# Antibody mutations against a Pasteurellaceae glutaredoxin-related protein

The starting design was an antibody Fv that sat across a helix and neighbouring loops of a glutaredoxin-related protein from Pasteurellaceae. All structures and outcomes here are model predictions, and experiments might show otherwise.

Target: MKPIVYFAPWCPDTAPFFAELERLHADVEKVDMVGNPAGLKAFLKLRDNHPAFESVKQNGYIGIPALLLDNGDVVLDKDQLAAIFNK

Starting design: VH: EVQLVESGAEVKKPGSSVKVSCKASGDTSNIDLYSWVRQAPGQGLEWMGGIFRLFRHANYAQKFQGRVTITADESTSTAYMELSSLRSEDTAVYYCARISLFDLDDDDTTIAMDVWGQGTTVTVSS VL: QSALTQPASVSGSLGQSVTISCTGSSSDSGGFKYLSWYQQHPGKAPNLMIYDTNRASGVSNRFSGSKSGNTASLTISGLQAEDEADYYCSSMTSILSSVFGGGTKLTVL

This is the structural model for those sequences.
Amino acid sequence: MKPIVYFAPWCPDTAPFFAELERLHADVEKVDMVGNPAGLKAFLKLRDNHPAFESVKQNGYIGIPALLLDNGDVVLDKDQLAAIFNK
Amino acid sequence: EVQLVESGAEVKKPGSSVKVSCKASGDTSNIDLYSWVRQAPGQGLEWMGGIFRLFRHANYAQKFQGRVTITADESTSTAYMELSSLRSEDTAVYYCARISLFDLDDDDTTIAMDVWGQGTTVTVSS
Amino acid sequence: QSALTQPASVSGSLGQSVTISCTGSSSDSGGFKYLSWYQQHPGKAPNLMIYDTNRASGVSNRFSGSKSGNTASLTISGLQAEDEADYYCSSMTSILSSVFGGGTKLTVL
């Protein structure tokens, strides 16, 4: 199952996160939550139930872009992407 | 359940601004998508803009771009719509509405405005 | 631009059926997505009746929605006096972008 990155185009972190994914040649499905109600629903359910979001929720942050890996892990920090995609 | 209560009626002069509030009650913790819709006397419904409160991101209909500002306060569950440079044509009832996500039979998802405020009458006259 | 066309008025007799149409003026892409129907009685806020083709919670089964291509229909069977209202279709091209039809006044004879 291909990893999924949830994003909103207007979020300032989107461009740097996607630049790193592209630099690593990461093959991911991109879900624009503003244009995709089903994607928004899936992201909000993930955010509500996944421990990776606890810190961002406590600090008043949204938690996007969010990369959901096939194993269920969630990556919010673009600086961790290199270790995952190993390029 | 969610209920939306809007601020009271306003009488304004041309050139001034109005700010209408929309306070939500109930469980709004997961989805905070709100629309502002107006209706001039004897006219139809007109979408003005909306806000994704969690992301503090607003979008506006082209007609109102530059005159409308929609904001939200997460701590009070209140959305605001401010319309500036008022004209007599802005005399209308201003509604807030919640946008909700709905499941469809085929694992699809749609959206609709399922909860509406009572409306705020704004009268612009000299 | 993303205009939705509705007849200005329709009428029907008590106990009969009426159908209200909603047609997108542009045939493309996002202009006729995420359809919904609203009922509005005089002096009251709109009320959601149909999302896509499904009835909203608490809405009578006398109301039904359908859509095909660039046209949607709201059908009200077994007309009752309280059905006399204005009816609006709406299309949302995204979560934060919407347009309404011009509205249809239903008169029950």

Numbering runs sequentially along each chain rather than by an antibody scheme. Along the target helix, heavy Leu101, Thr109 and Ile111 and light Tyr34 surrounded Pro37, while heavy Asp103 formed a salt bridge with target Lys41. Heavy Phe55 and His57 met target Trp10, and light Ile95 made a backbone hydrogen bond with target Val34.

## 1. Heavy N30I + F52W + D103Y + T109L

Heavy Asn30 had no steady contact, while Phe52 touched target Leu40, Asp103 paired with target Lys41, and Thr109 covered target Pro37 and Ala38. From what the model said, these mutations likely diminished binding greatly. The antibody could no longer be placed reliably, perhaps because of added bulk and the missing charge.

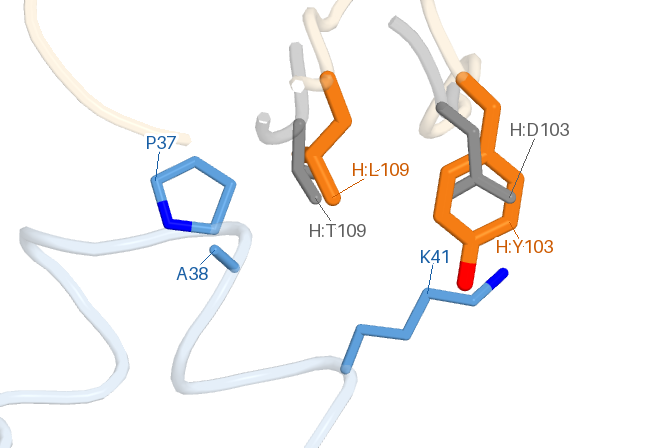
Heavy T109L + D103Y near target Pro37, Ala38 and Lys41, with old side chains gray, new ones orange and target residues blue. Dashes in these pictures mark polar contacts in a single prediction; the text goes by what most predictions agree on, which may be fewer bonds.

## 2. Heavy F55V + H57R + D103V + light I95W

Heavy Phe55 and His57 flanked target Trp10, heavy Asp103 met target Lys41, and light Ile95 touched target Val34 and Leu40. With these mutations, predicted binding appeared much diminished. No dependable arrangement emerged, though valine plausibly replaced neither the aromatic surface nor the acid.

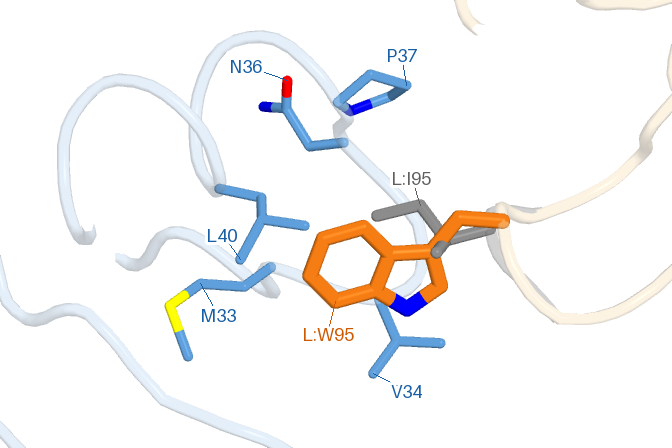
Light I95W, overlaid on the earlier complex, near target Val34 and Leu40.

## 3. Heavy L54D + F55L + H57Y + light Y34R

Heavy Leu54 lay against target Arg47, Phe55 against target Trp10, Met33 and Ile62, and His57 against target Trp10. Light Tyr34 touched target Pro37. The model expected binding to fall.

Light Arg34 hydrogen-bonded to the backbone of target Gly35, but heavy Leu55 lost target Met33 and heavy Asp54 only grazed the surface. Reduced hydrophobic packing probably outweighed the new bond.

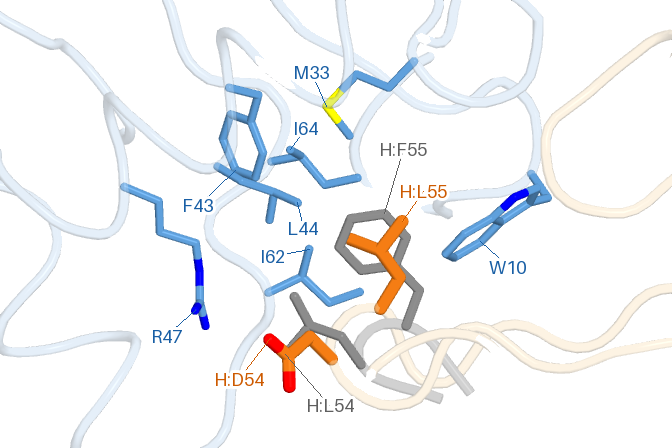
Heavy F55L + L54D near target Trp10, Met33, Arg47 and Ile62.

## 4. Heavy F52S + H57E

Heavy Phe52 touched target Leu40, and heavy His57 hydrogen-bonded to target Trp10. In a word, the prediction was worse. Ser52 made no lasting contact, and Glu57 stayed against the tryptophan without the bond. Either loss, or an acid beside that largely nonpolar ring, could have been responsible.

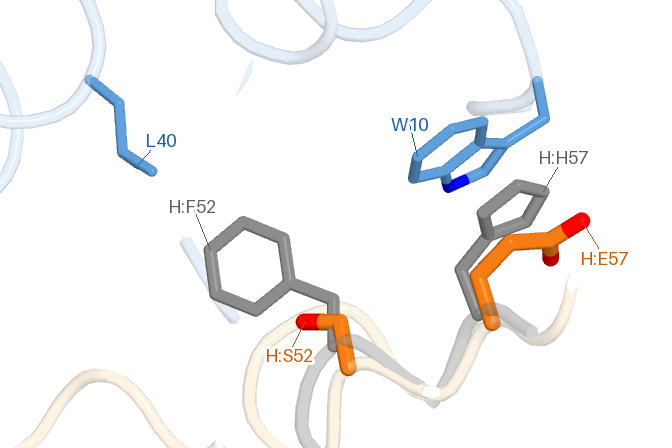
Heavy H57E + F52S with target Trp10 and Leu40.

## 5. Heavy I31Y + L33I

Heavy Ile31 rested on target Leu44, and heavy Leu33 brushed target Leu40. According to the model, the pair likely enhanced binding, and this became the best design so far.

Heavy Tyr31 kept the leucine contact and hydrogen-bonded to target Arg47 and Asp48, while heavy Ile33 remained peripheral. A ring tipped with a hydroxyl plausibly suits this spot, where the helix turns from nonpolar to charged, although neither mutation was tried alone.

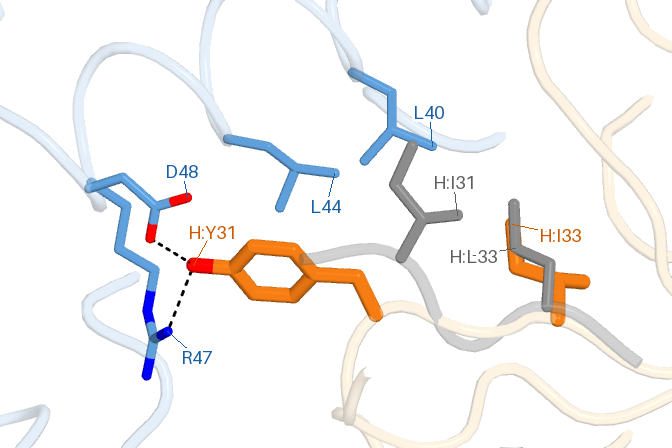
Heavy I31Y + L33I with target Leu40, Leu44, Arg47 and Asp48.

## 6. Heavy L54T + F55L + I111E + light S94G

Heavy Leu54 and Phe55 covered the patch around target Ile62, heavy Ile111 touched target Pro37, and light Ser94 touched target Val34. In the presence of these mutations, modelled binding appeared sharply diminished.

Heavy Thr54 disengaged, and heavy Leu55 lost target Trp10, Met33 and Ile64. Smaller side chains probably left that patch underfilled, while heavy Glu111 put a charge against nonpolar proline.

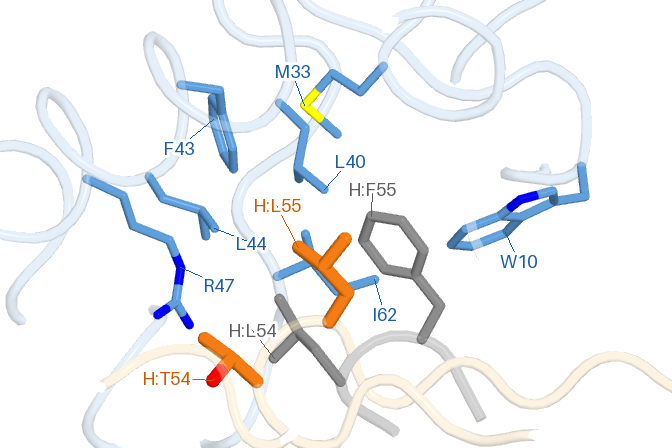
Heavy F55L + L54T near target Trp10, Met33, Arg47 and Ile62.

## 7. Heavy H57F + T109Y + light I95Y

Heavy His57 met target Trp10, heavy Thr109 met target Pro37 and Ala38, and light Ile95 held target Val34. The model expected binding to fall steeply. It found no convincing fit, suggesting that the larger aromatics crowded the interface.

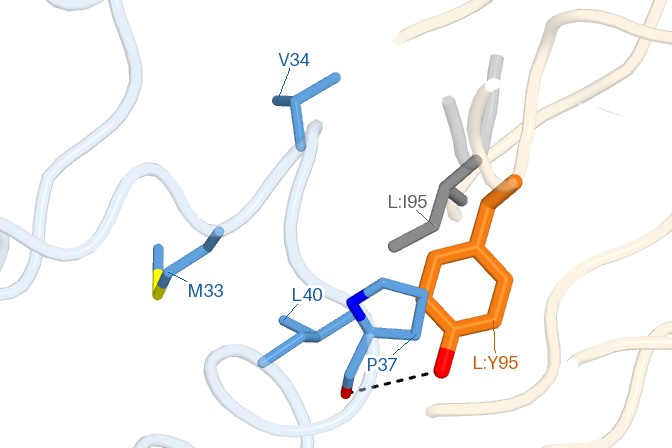
Light I95Y near target Met33, Val34, Pro37 and Leu40.

## 8. Heavy L54V + D103E + T109Q + light S94V

Heavy Leu54 touched target Arg47 and Ile62, heavy Asp103 and Thr109 lined the helix's start, and light Ser94 met target Val34. The prediction, in short, was far worse. Placement was too uncertain for contacts to explain why.

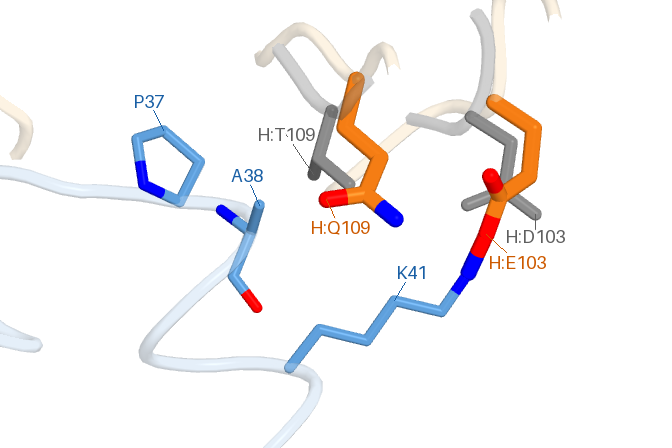
Heavy T109Q + D103E beside target Pro37, Ala38 and Lys41.

## 9. Heavy I99V + I111L + light S98A

Of these residues, only heavy Ile111 consistently touched the target, at Pro37. From what the model said, the mutations likely enhanced binding, and all were carried forward. Heavy Leu111 met the same proline and the others stayed off the target, so the contacts did not explain the gain.

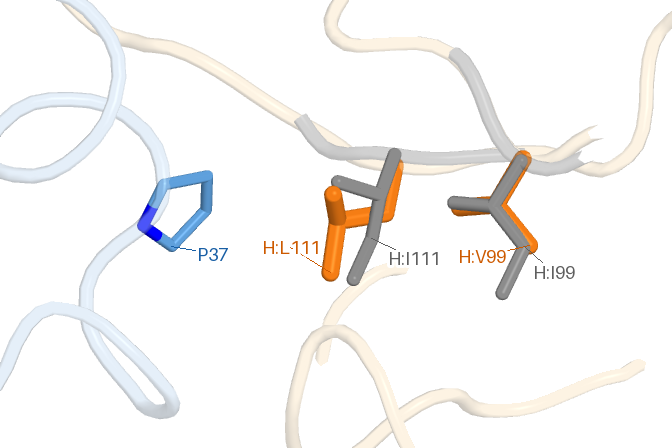
Heavy I111L + I99V with target Pro37.

## 10. Heavy N30S + F52S + R53Q + light S94N

Heavy Phe52 touched target Leu40 and light Ser94 touched target Val34, while heavy Asn30 and Arg53 had no regular partner. With these mutations, predicted binding appeared enhanced, giving a new best design so far.

Light Asn94 kept the valine contact. Heavy Ser52 let go of target Leu40, but heavy Phe55 picked it up, possibly compensating. The source of the gain was unclear, but F52S, also present in design 4, was evidently tolerable here.

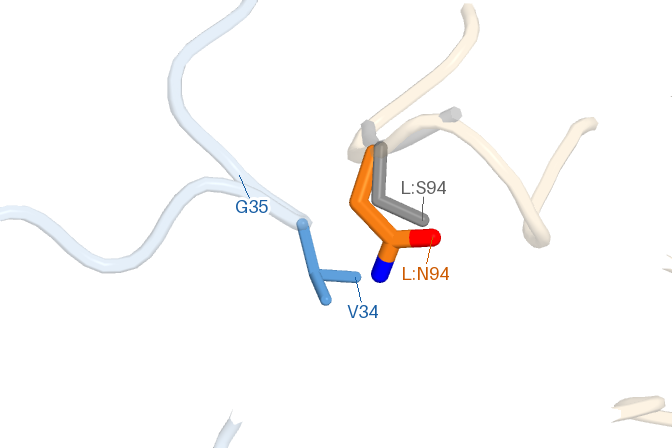
Light S94N beside target Val34 and Gly35.

## 11. Heavy L54I + D103I + light N94F + I95L

Heavy Leu54 touched target Ile62, heavy Asp103 paired with target Lys41, and both light residues met target Val34. The model expected a large fall in binding and could not settle on a complex. Removing the acid and reshaping the light loop may both have contributed.

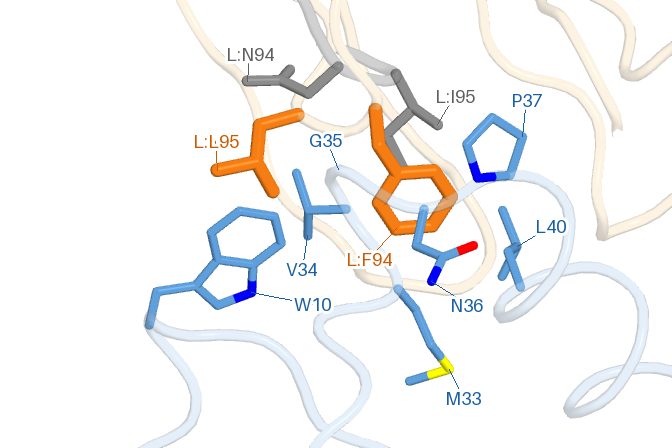
Light I95L + N94F, overlaid on the earlier complex, near target Val34 and Leu40.

## 12. Heavy D103E + light Y34G

Heavy Asp103 paired with target Lys41, while light Tyr34 touched target Pro37 and hydrogen-bonded to the backbone of target Gly35. In a word, the prediction was neutral, and the pair was not kept.

Heavy Glu103 preserved the salt bridge and also lay against the lysine, whereas light Gly34 lost contact. Either both changes mattered little or they offset each other.

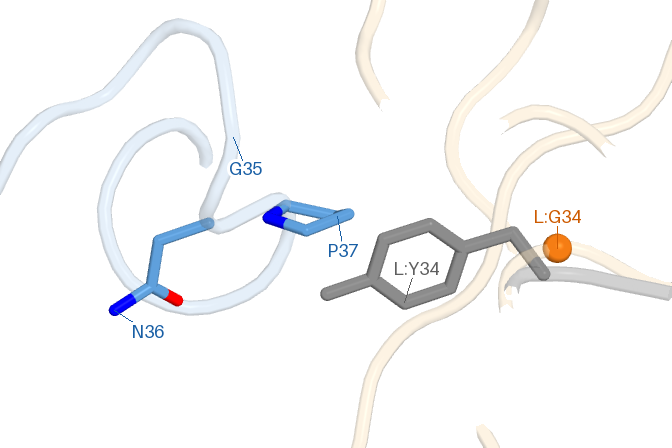
Light Y34G beside target Gly35, Asn36 and Pro37.

## 13. Heavy L54M + D103W + light N94W

The original residues met target Ile62, Lys41 and Val34, respectively. By the model's account, these mutations likely diminished binding severely. There was no trustworthy structure to inspect, but tryptophan cannot form a salt bridge and may have been too bulky at either site.

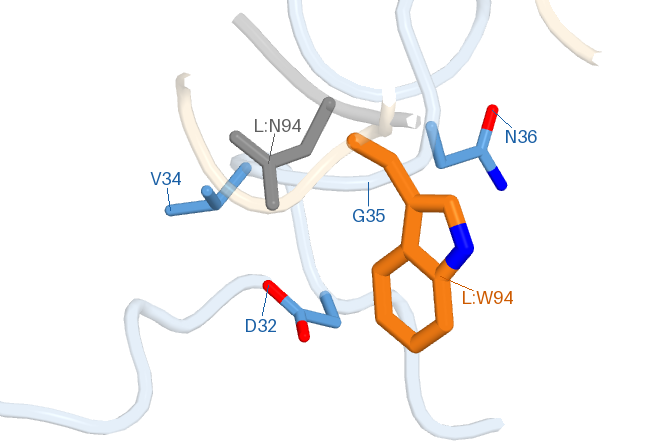
Light N94W, overlaid on the earlier complex, near target Asp32, Val34 and Gly35.

## 14. Heavy Y31L + L101F + T109E + light N94S

Heavy Tyr31 bonded to target Arg47 and Asp48, heavy Leu101 and Thr109 flanked target Pro37, and light Asn94 touched target Val34. With these mutations, computed binding appeared greatly diminished.

Heavy Glu109 gained a salt bridge to target Lys41, but heavy Phe101 lost contact with that lysine, and heavy Leu31 kept only target Leu44. The new charge pair apparently could not repay the lost hydrogen bonds and packing.

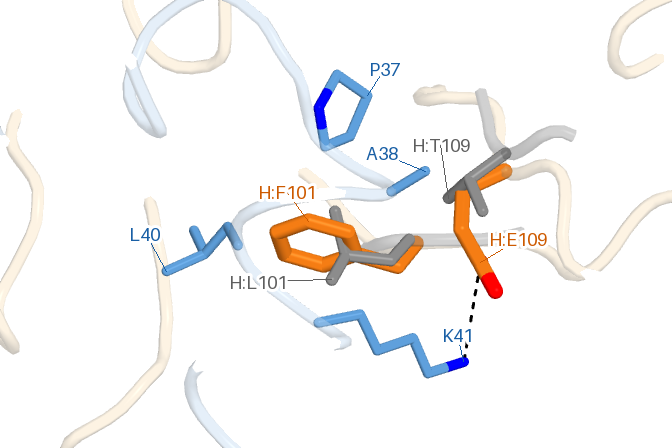
Heavy T109E + L101F with target Pro37, Ala38, Leu40 and Lys41.

## 15. Heavy Y31E + H57V + L101W + T109F

Heavy Tyr31 reached target Arg47 and Asp48, heavy His57 touched target Trp10, and heavy Leu101 and Thr109 covered the helix's start. The model expected binding to drop sharply.

Heavy Trp101 and Phe109 stayed on the helix, but heavy Glu31 lost the hydrogen bonds and sat near target Asp48. Repulsion between the acids probably added to the cost.

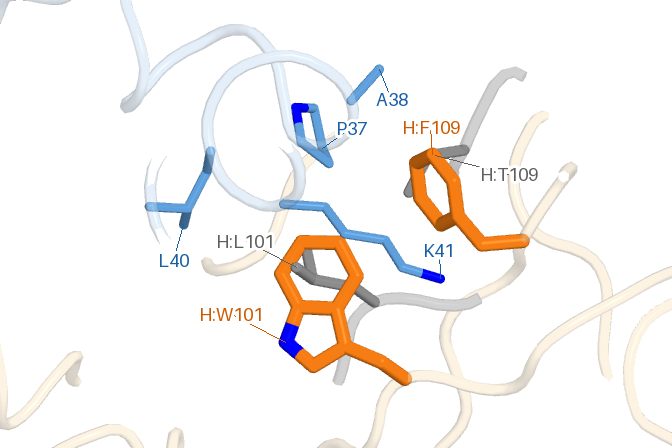
Heavy L101W + T109F with target Pro37, Ala38, Leu40 and Lys41.

## 16. Heavy Y31D + light I95R

Heavy Tyr31 spanned target Leu44, Arg47 and Asp48, and light Ile95 nestled against target Val34 and Leu40. Summed up, the prediction was far worse. The binding geometry became uncertain, plausibly because both mutations brought charges to sites of hydrophobic packing.

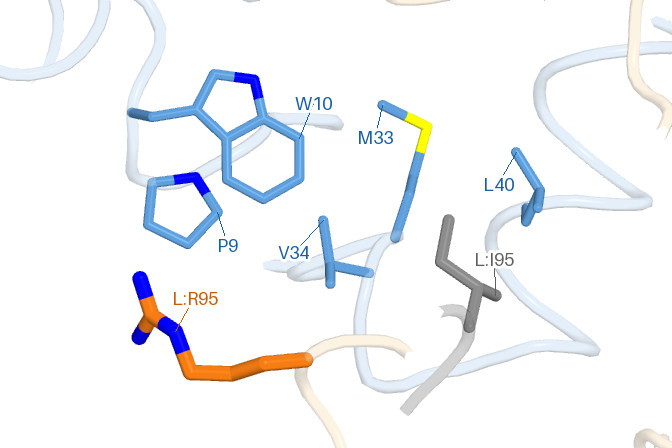
Light I95R, overlaid on the earlier complex, near target Trp10, Val34 and Leu40.

## The final design and what the target favors

Design 10 was the best overall, with far better predicted binding than the start. It carried heavy N30S + I31Y + L33I + F52S + R53Q + I99V + I111L and light S94N + S98A.

Final design: VH: EVQLVESGAEVKKPGSSVKVSCKASGDTSSYDIYSWVRQAPGQGLEWMGGISQLFRHANYAQKFQGRVTITADESTSTAYMELSSLRSEDTAVYYCARVSLFDLDDDDTTLAMDVWGQGTTVTVSS VL: QSALTQPASVSGSLGQSVTISCTGSSSDSGGFKYLSWYQQHPGKAPNLMIYDTNRASGVSNRFSGSKSGNTASLTISGLQAEDEADYYCSSMTNILSAVFGGGTKLTVL

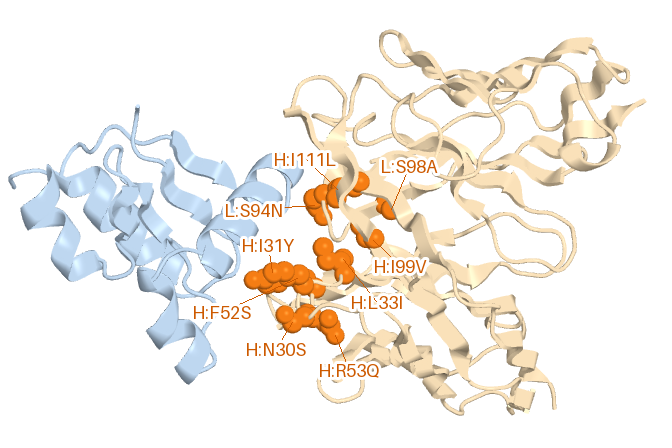
The final complex, with the target pale blue, the antibody pale orange and side chains changed from the start as orange spheres.

The predictions favored a closely fitted hydrophobic centre. That meant an aromatic ring at heavy 55 against target Trp10, Met33, Leu40, Ile62 and Ile64, leucine beside it at heavy 54, and leucines at heavy 101 and 111 around target Pro37. Isoleucine suited light 95, where the backbone bonded to target Val34. At the edges, the predictions favored tyrosine at heavy 31, hydrogen-bonding to target Arg47 and Asp48, and an acid at heavy 103 facing target Lys41.

Because mutations always came in groups, each preference is an inference. On that footing, the predictions argue against shrinking heavy Phe55, putting acids at heavy 31 or 54, making heavy 103 hydrophobic, replacing light Ile95, or adding large aromatics at heavy 101, heavy 109 or light 94.